# Recognition of a gammaproteobacterial toxin by a nanobody

The target was a toxin from Gammaproteobacteria, or possibly one domain of it: MYELSEAAAKDIEQILQRSIVDFGLAQTEIYFHSLKTCLELLGENPGMGGGADDIRQGYRRFAHESHVIFYRASEQGILVVRILHKRMDANKHIEK

The starting binder was a nanobody (VHH): QVQLQESGGGLVQPGGSLRLSCAASGSISSLFLMGWYRQAPGKQRELVAAITSGGTPDYADSVKGRFTISRDNAKNTVYLQMNSLKPEDTAVYYCTAIDYRTLEEYWGQGTQVTVSS

Folding the sequences together gives this model.
């Protein structure tokens, strides 16, 4: 089980919109399902990612394709905090 | 929850036209991408066309120039205008939508399009 923060949902919308423009619908559909599968796995296995306590205590991170998923554990799985391109500075984009 | 209702399918001669409609209802405020898949007997389902909430369309190569997708946000309805139909366009056409806040993918029940002489 996974839940998306409002910021993470917005991140996904922007990622999908960019992908349609840059790569087209077929490739975007593949990426969408791959991302959803990854989030489901993280929800079943919250410890899969590496620690991200350098960003905020209790946060974890997991790389997926060109993005990094930042999340924390929750009672029913994970809460996804942000999904950022791996070249972004997470400290500038994640509130502490 | 989102419900999708297709209409407009039927039997048409080669070279003919049909217009499919898909009306969305329910919790529709975060629907990002709406579109159409089709599945012919014995074949895998394939993406035909889709359109973003901002009106950006894209098409499978097999239908470019013949099919046009459009969206009426006031009616929460997506249309597929199918022109110059060929027998290979025969399939069940499914409306789909993606909600970006939940990552849920919604499907209609499908509408049959048959192109034969």
């Amino acid at each position: 089980m996974y839940e998306l923060s409002e910021a993470a949902a917005k991140d996904i919308e922007q990622i999908l919109q960019r992908s349609i423009v840059d790569f087209g619908l077929a490739q975007t559909e593949i990426y969408f399902h791959s991302l959803k599968t990854c989030l489901e796995l993280l929800g079943e296995n919250p410890g899969m990612g590496g620690g991200a306590d350098d960003i905020r205590q209790g946060y974890r991170r997991f790389a997926h394709e060109s993005h990094v998923i930042f999340y924390r554990a929750s009672e029913q799985g994970i809460l996804v905090v942000r999904i950022l391109h791996k070249r972004m500075d997470a400290n500038k984009h994640i509130e502490k | 929850q989102v419900q999708l209702q297709e209409s407009g399918g039927g039997l048409v001669q080669p070279g003919g036209s049909l217009r499919l409609s898909c009306a969305a209802s329910g919790s529709i405020s975060s629907l990002f991408l709406m579109g159409w898949y089709r599945q012919a007997p014995g074949k895998q389902r394939e993406l035909v066309a889709a359109i973003t909430s901002g009106g950006t369309p894209d098409y499978a190569d097999s239908v470019k120039g013949r099919f046009t997708i459009s969206r009426d946000n006031a009616k929460n309805t997506v249309y597929l205008q199918m022109n110059s139909l060929k027998p290979e366009d025969t399939a069940v056409y499914y409306c789909t939508a993606i909600d970006y806040r939940t990552l849920e993918e919604y499907w209609g029940q499908g509408t049959q399009v048959t192109v034969s002489s």

The site was largely helical. Target residues Ile12, Leu16, Ile20, Leu25, Phe32 and Leu35 offered a hydrophobic surface, joined by the strand residues Tyr2 and Leu4, while Glu6, Glu13, Glu29 and Lys36 supplied charge. The nanobody met it with its three binding loops (CDR1 to CDR3) and part of its framework. Numbering here runs sequentially along each chain and follows no antibody scheme. All structures and binding outcomes below were computed, not measured.

1. The substitutions D58Y, Y100R and L103F were predicted to destabilize the starting complex. In CDR2, Tyr58 lay against target Ile20 and Leu25 but lacked the aspartate's hydrogen bond to the Leu25 backbone. In CDR3, Arg100 traded packing on target Ala9 and Glu13 for salt bridges to Glu6 and Glu13, and Phe103 extended the leucine's reach to target Leu35 and Leu39. Binder Leu33 and Ala50 lost packing, so local gains may have cost fit elsewhere. The start remained the running best.

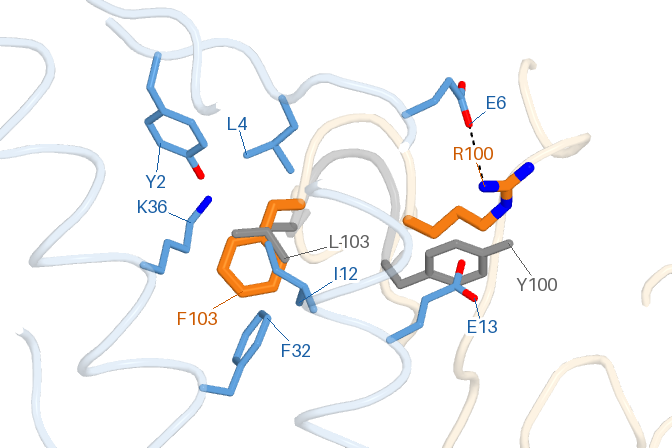
L103F and Y100R are shown near target Tyr2, Glu6, Glu13 and Phe32, with old side chains gray, new ones orange and target residues blue. Here and below, any dashes link polar atoms that lie close in one sampled model; the discussion ignores those that don't recur across predictions.

2. Given F32D, L33K, T52I and E105F, the binder was expected to bind far worse. Its CDR1 residues Phe32 and Leu33 had covered target Glu13, Leu16, Ile20 and Leu25, while Thr52 had touched target Gln17 and Glu105 had hydrogen-bonded to target His33. The mutant could not be placed reliably. Putting charges against a hydrophobic surface was a plausible cause.

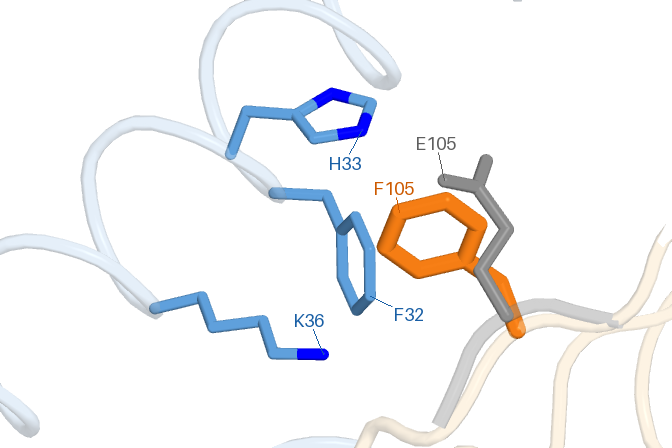
E105F is shown on the earlier design's pose, beside target Phe32, His33 and Lys36.

3. With F32E, D58Y, Y100N and L103Q, the modelled complex was far less stable. Binder Phe32, Tyr100 and Leu103 had all rested on the target, and each became polar or charged, while the hydrogen-bonding Asp58 was also replaced. No dependable structure emerged, so the loss of nonpolar packing was only a likely explanation.

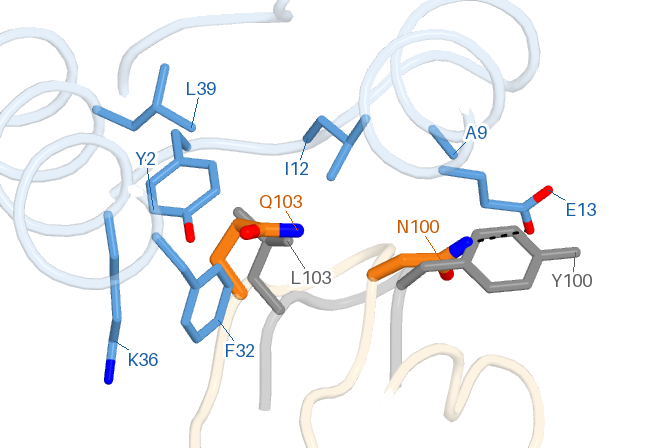
L103Q and Y100N are shown with target Ala9, Ile12, Glu13 and Phe32.

4. L103E alone was predicted to destabilize the complex severely. Binder Leu103 had nestled among target Tyr2, Leu4, Ile12 and Phe32, with its backbone hydrogen-bonded to Lys36. The mutant's binding geometry was uncertain, but the damage could be assigned to one substitution. Burying a carboxylate among such residues would probably strip it of water with little compensation.

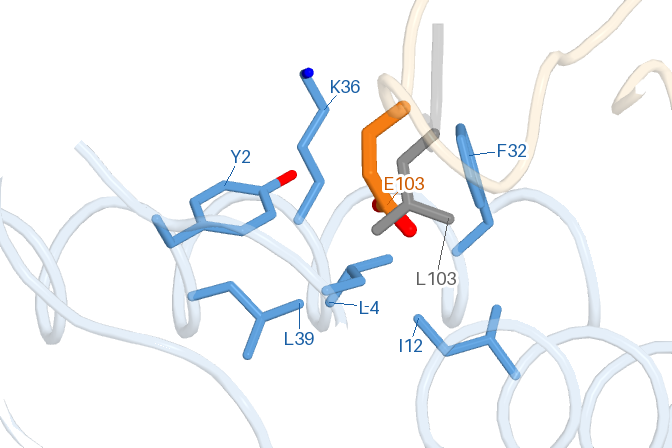
L103E is shown among target Tyr2, Leu4, Ile12 and Phe32.

5. A binder given Y59G, Y100D, T102G and E105G was expected to bind worse. Its Tyr59 and Thr102 had only grazed the target, whereas Tyr100 had lain on target Ala9 and Glu13 and Glu105 had bonded to target His33. The new contacts could not be established. Asp100 may have repelled target Glu13, and the glycines may have loosened the loops.

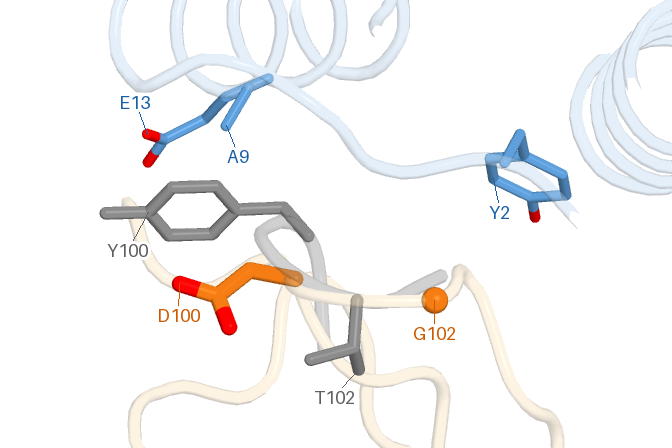
Y100D and T102G are shown with target Tyr2, Ala9 and Glu13.

6. When the binder acquired T56I, the computed complex was about as stable as before. This CDR2 threonine had brushed target Gln17, and isoleucine added only a glancing contact with Val21. Apparently it buried too little surface to matter, and it was not kept.

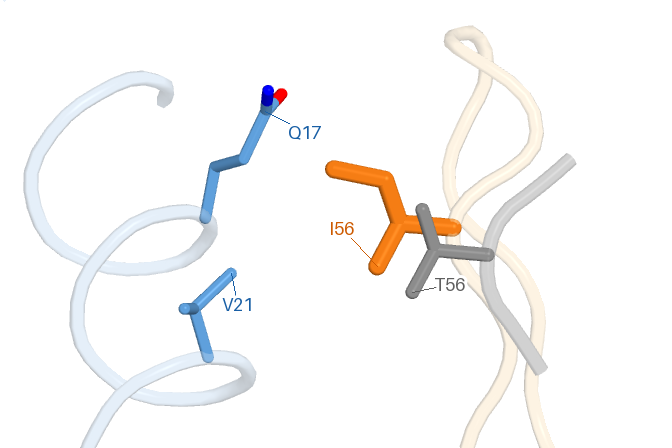
T56I is shown beside target Gln17 and Val21.

7. Together, D58E, I98M, T102A and E105R were predicted to stabilize the complex. Binder Glu105 had sat near the like charge of target Glu29, and Arg105 formed a salt bridge to it instead. Met98 retained contact with target Phe32 and also reached Glu29, the Ala102 backbone bonded to target Lys36, and Glu58 preserved the hydrogen bond to target Leu25. Neighboring packing shifted, bringing binder Phe32 onto target Phe32. Turning repulsion into attraction was an appealing explanation, though it was not tested alone. The mutant became the running best.

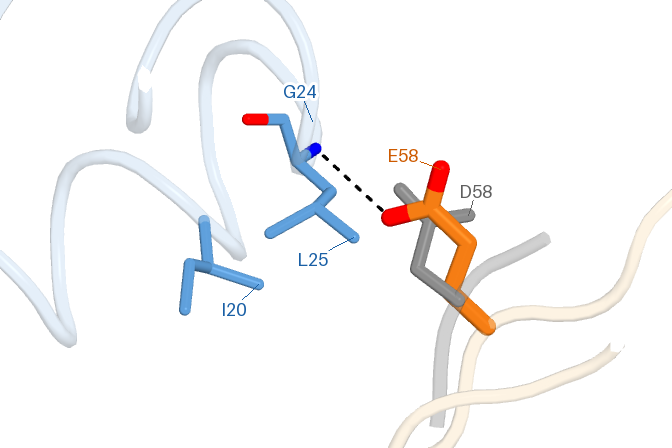
D58E is shown with target Ile20, Gly24 and Leu25.

8. Given F32N, L33P and L103G, the running best was expected to bind far worse. The original side chains had spanned target Ile12, Leu16, Ile20, Leu25, Phe32 and Leu35. No trustworthy arrangement was found for the mutant. Asparagine and glycine presumably left much of this surface uncovered, and proline may have distorted CDR1.

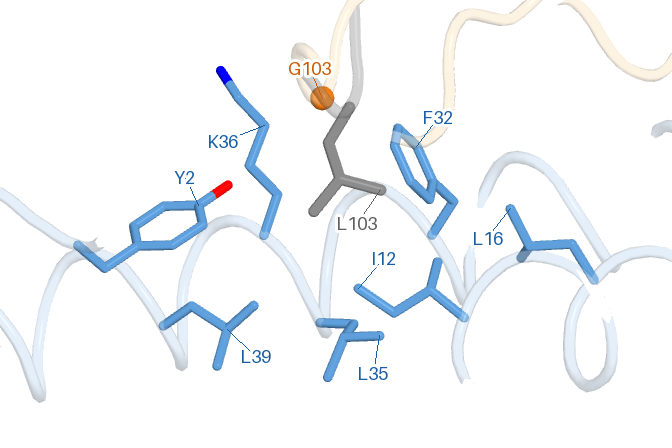
L103G is shown among target Ile12, Phe32, Leu35 and Lys36.

9. With G54S, Y100R and R101D, the modelled complex was much less stable. Binder Arg101 had formed a salt bridge with target Glu6, whereas Asp101 scarcely reached the target. Arg100 paired with target Glu13 but gave up the tyrosine's contact with Ala9, and Ser54 merely skimmed target Gln17. The new ion pair seemingly could not offset the charge reversal near Glu6 and the contacts lost by binder Phe32, Thr52 and Glu58.

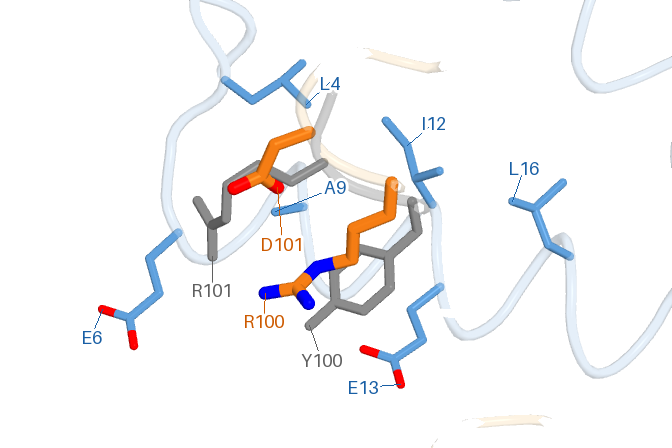
Y100R and R101D are shown with target Leu4, Glu6, Ala9 and Glu13.

10. The predicted effect of G54A, M98I, A102P and R105Q was to destabilize the complex. Binder Gln105 bonded to target His33 in place of the salt bridge to Glu29, and Ile98 no longer reached that glutamate. Pro102 lost the backbone hydrogen bond to target Lys36, while Ala54 made no lasting contact. Weaker engagement of Glu29 and Lys36 was a reasonable interpretation.

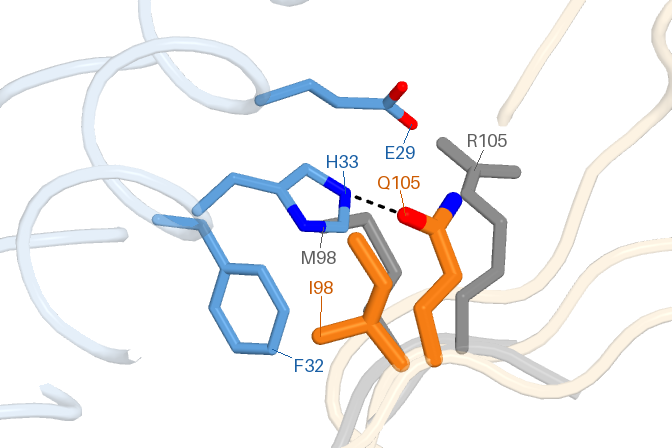
R105Q and M98I are shown with target Glu29, Phe32 and His33.

11. A binder given F32L, S53D and R101L was expected to bind much worse. Its Leu32 touched target Leu16 and Gln17 but missed Ile20 and Phe32, which the aromatic ring had reached. Asp53 kept the serine's hydrogen bond to target Gln17 but brought negative charge close to Glu13. Leu101 lay on target Ala9 and could not pair with Glu6. Poorer packing and poorer charge matching may both have contributed.

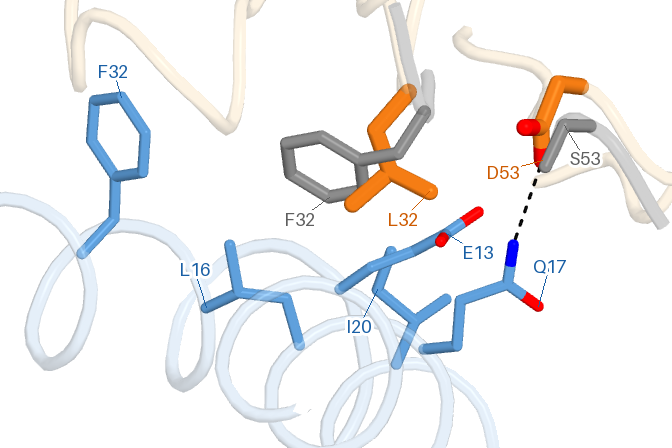
F32L and S53D are shown with target Glu13, Leu16, Gln17, Ile20 and Phe32.

12. When the binder acquired L31I, the computed complex was more stable. Neither side chain at this CDR1 position touched the target consistently, so the contacts did not explain the gain. Ile31 was carried forward in the running best.

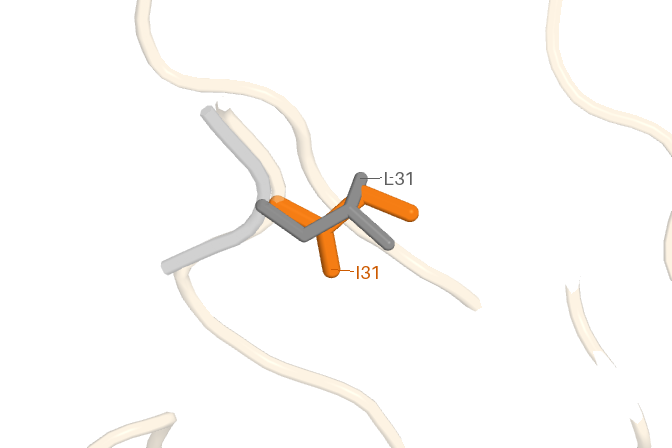
L31I is shown with no target residue near enough to be drawn.

13. I31L, M98L, A102T and R105D were predicted to destabilize the complex greatly. Binder Asp105 forfeited the salt bridge to target Glu29, and Leu98 kept target Phe32 but lost Glu29. Thr102 lacked the backbone bond to target Lys36, and Leu31 undid the preceding gain. As in mutant 10, disengagement from Glu29 probably played a part.

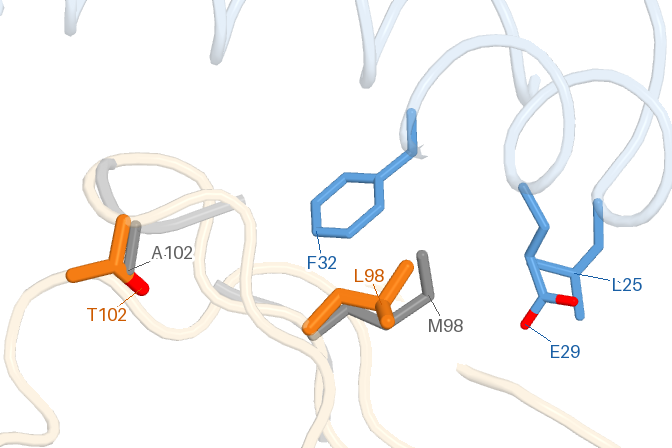
M98L and A102T are shown with target Leu25, Glu29 and Phe32.

14. Given A50Y, S53R and P57I, all in CDR2, the binder was expected to bind better. Ala50 had hardly reached target Leu25, whereas Tyr50 lay against both Ile20 and Leu25. Arg53 exchanged the serine's faint contact with target Gln17 for a salt bridge to Glu13, and Ile57, like the proline, had no steady partner. Added packing and charge pairing seemed to outweigh the loss of binder Glu58's hydrogen bond. This mutant became the running best.

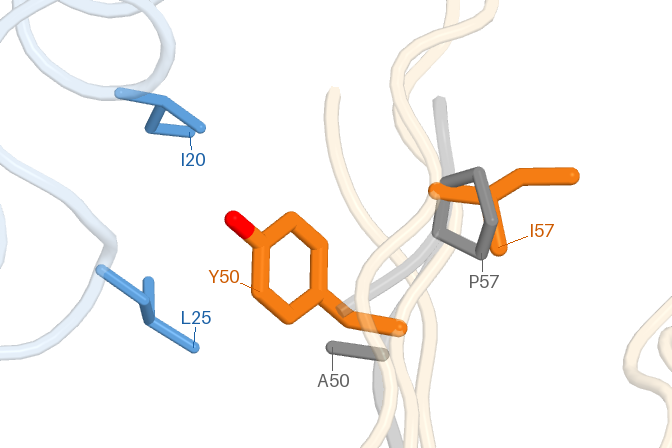
A50Y and P57I are shown with target Ile20 and Leu25.

15. With F32I, L33D, G54A and L103V, the modelled complex was far less stable. Binder Phe32 had covered target Leu16, Ile20 and Phe32, and Leu103 had met target Phe32, Leu35 and Lys36, while Gly54 had been peripheral. The mutant had no well-defined placement. The smaller branched side chains may have fitted poorly, and Asp33 put a charge where leucine had touched target Leu25.

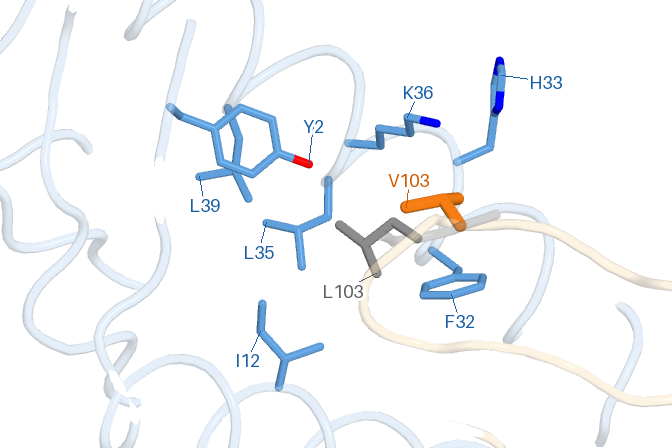
L103V is shown among target Ile12, Phe32, Leu35 and Lys36.

16. Y50V, A102T and E104Y were predicted to destabilize the complex. Binder Val50 held target Leu25 but fell short of Ile20, and Tyr104 gave up a salt bridge to target Lys36 for a slight touch on Phe32. Thr102 retained the backbone bond to that lysine. Binder Glu58 regained its hydrogen bond, but Leu33 slipped off target Leu25. Either reduced packing or the missing ion pair could have been responsible.

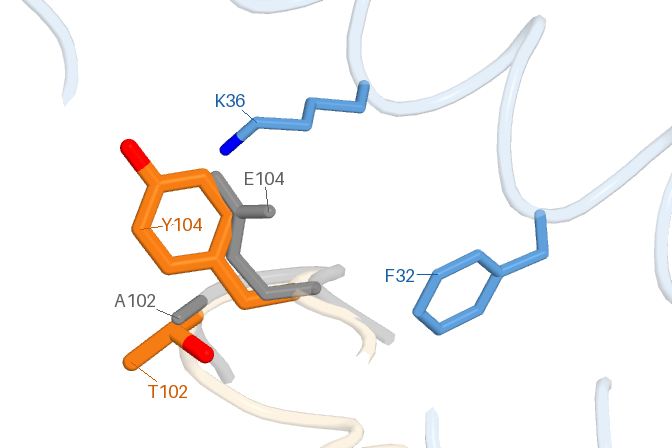
A102T and E104Y are shown with target Phe32 and Lys36.

The best design overall was mutant 14, which carried L31I, A50Y, S53R, P57I, D58E, I98M, T102A and E105R. It was predicted to bind far better than the start, through a confidently modelled interface.

Its sequence was: QVQLQESGGGLVQPGGSLRLSCAASGSISSIFLMGWYRQAPGKQRELVAYITRGGTIEYADSVKGRFTISRDNAKNTVYLQMNSLKPEDTAVYYCTAMDYRALERYWGQGTQVTVSS

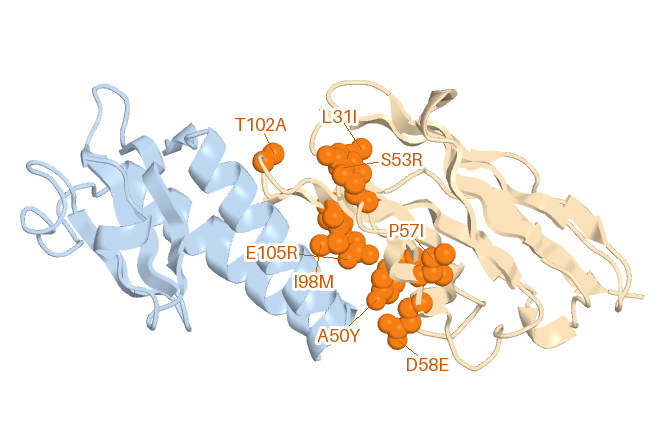
The whole final complex is shown with the target pale blue, the binder pale orange and the side chains that differ from the start as orange spheres.

The predictions favored a binder that covered the toxin's hydrophobic surface with substantial nonpolar or aromatic side chains. Binder Phe32, Leu33 and Tyr50, assisted by Thr52, covered target Leu16, Ile20 and Leu25. Binder Met98 and Leu103 met target Phe32, and Tyr100 lay on target Ala9 and Glu13. Around this core the favored charges were complementary: binder Arg53, Arg101 and Arg105 faced target Glu13, Glu6 and Glu29, respectively, while binder Glu104 and the Ala102 backbone held target Lys36. Isoleucine was preferred to leucine at binder position 31 for no evident reason.

The predictions disfavored mutants that put smaller or polar residues at binder positions 32, 33 and 103, introduced acids near the target's glutamates, or removed established salt bridges. Extra bulk or positive charge was no guarantee, since Phe103 and Arg100 appeared only in mutants that fared worse. Most of these preferences were inferred from grouped substitutions, and only the predicted benefit of L31I, the neutrality of T56I and the large penalty for L103E were seen in isolation.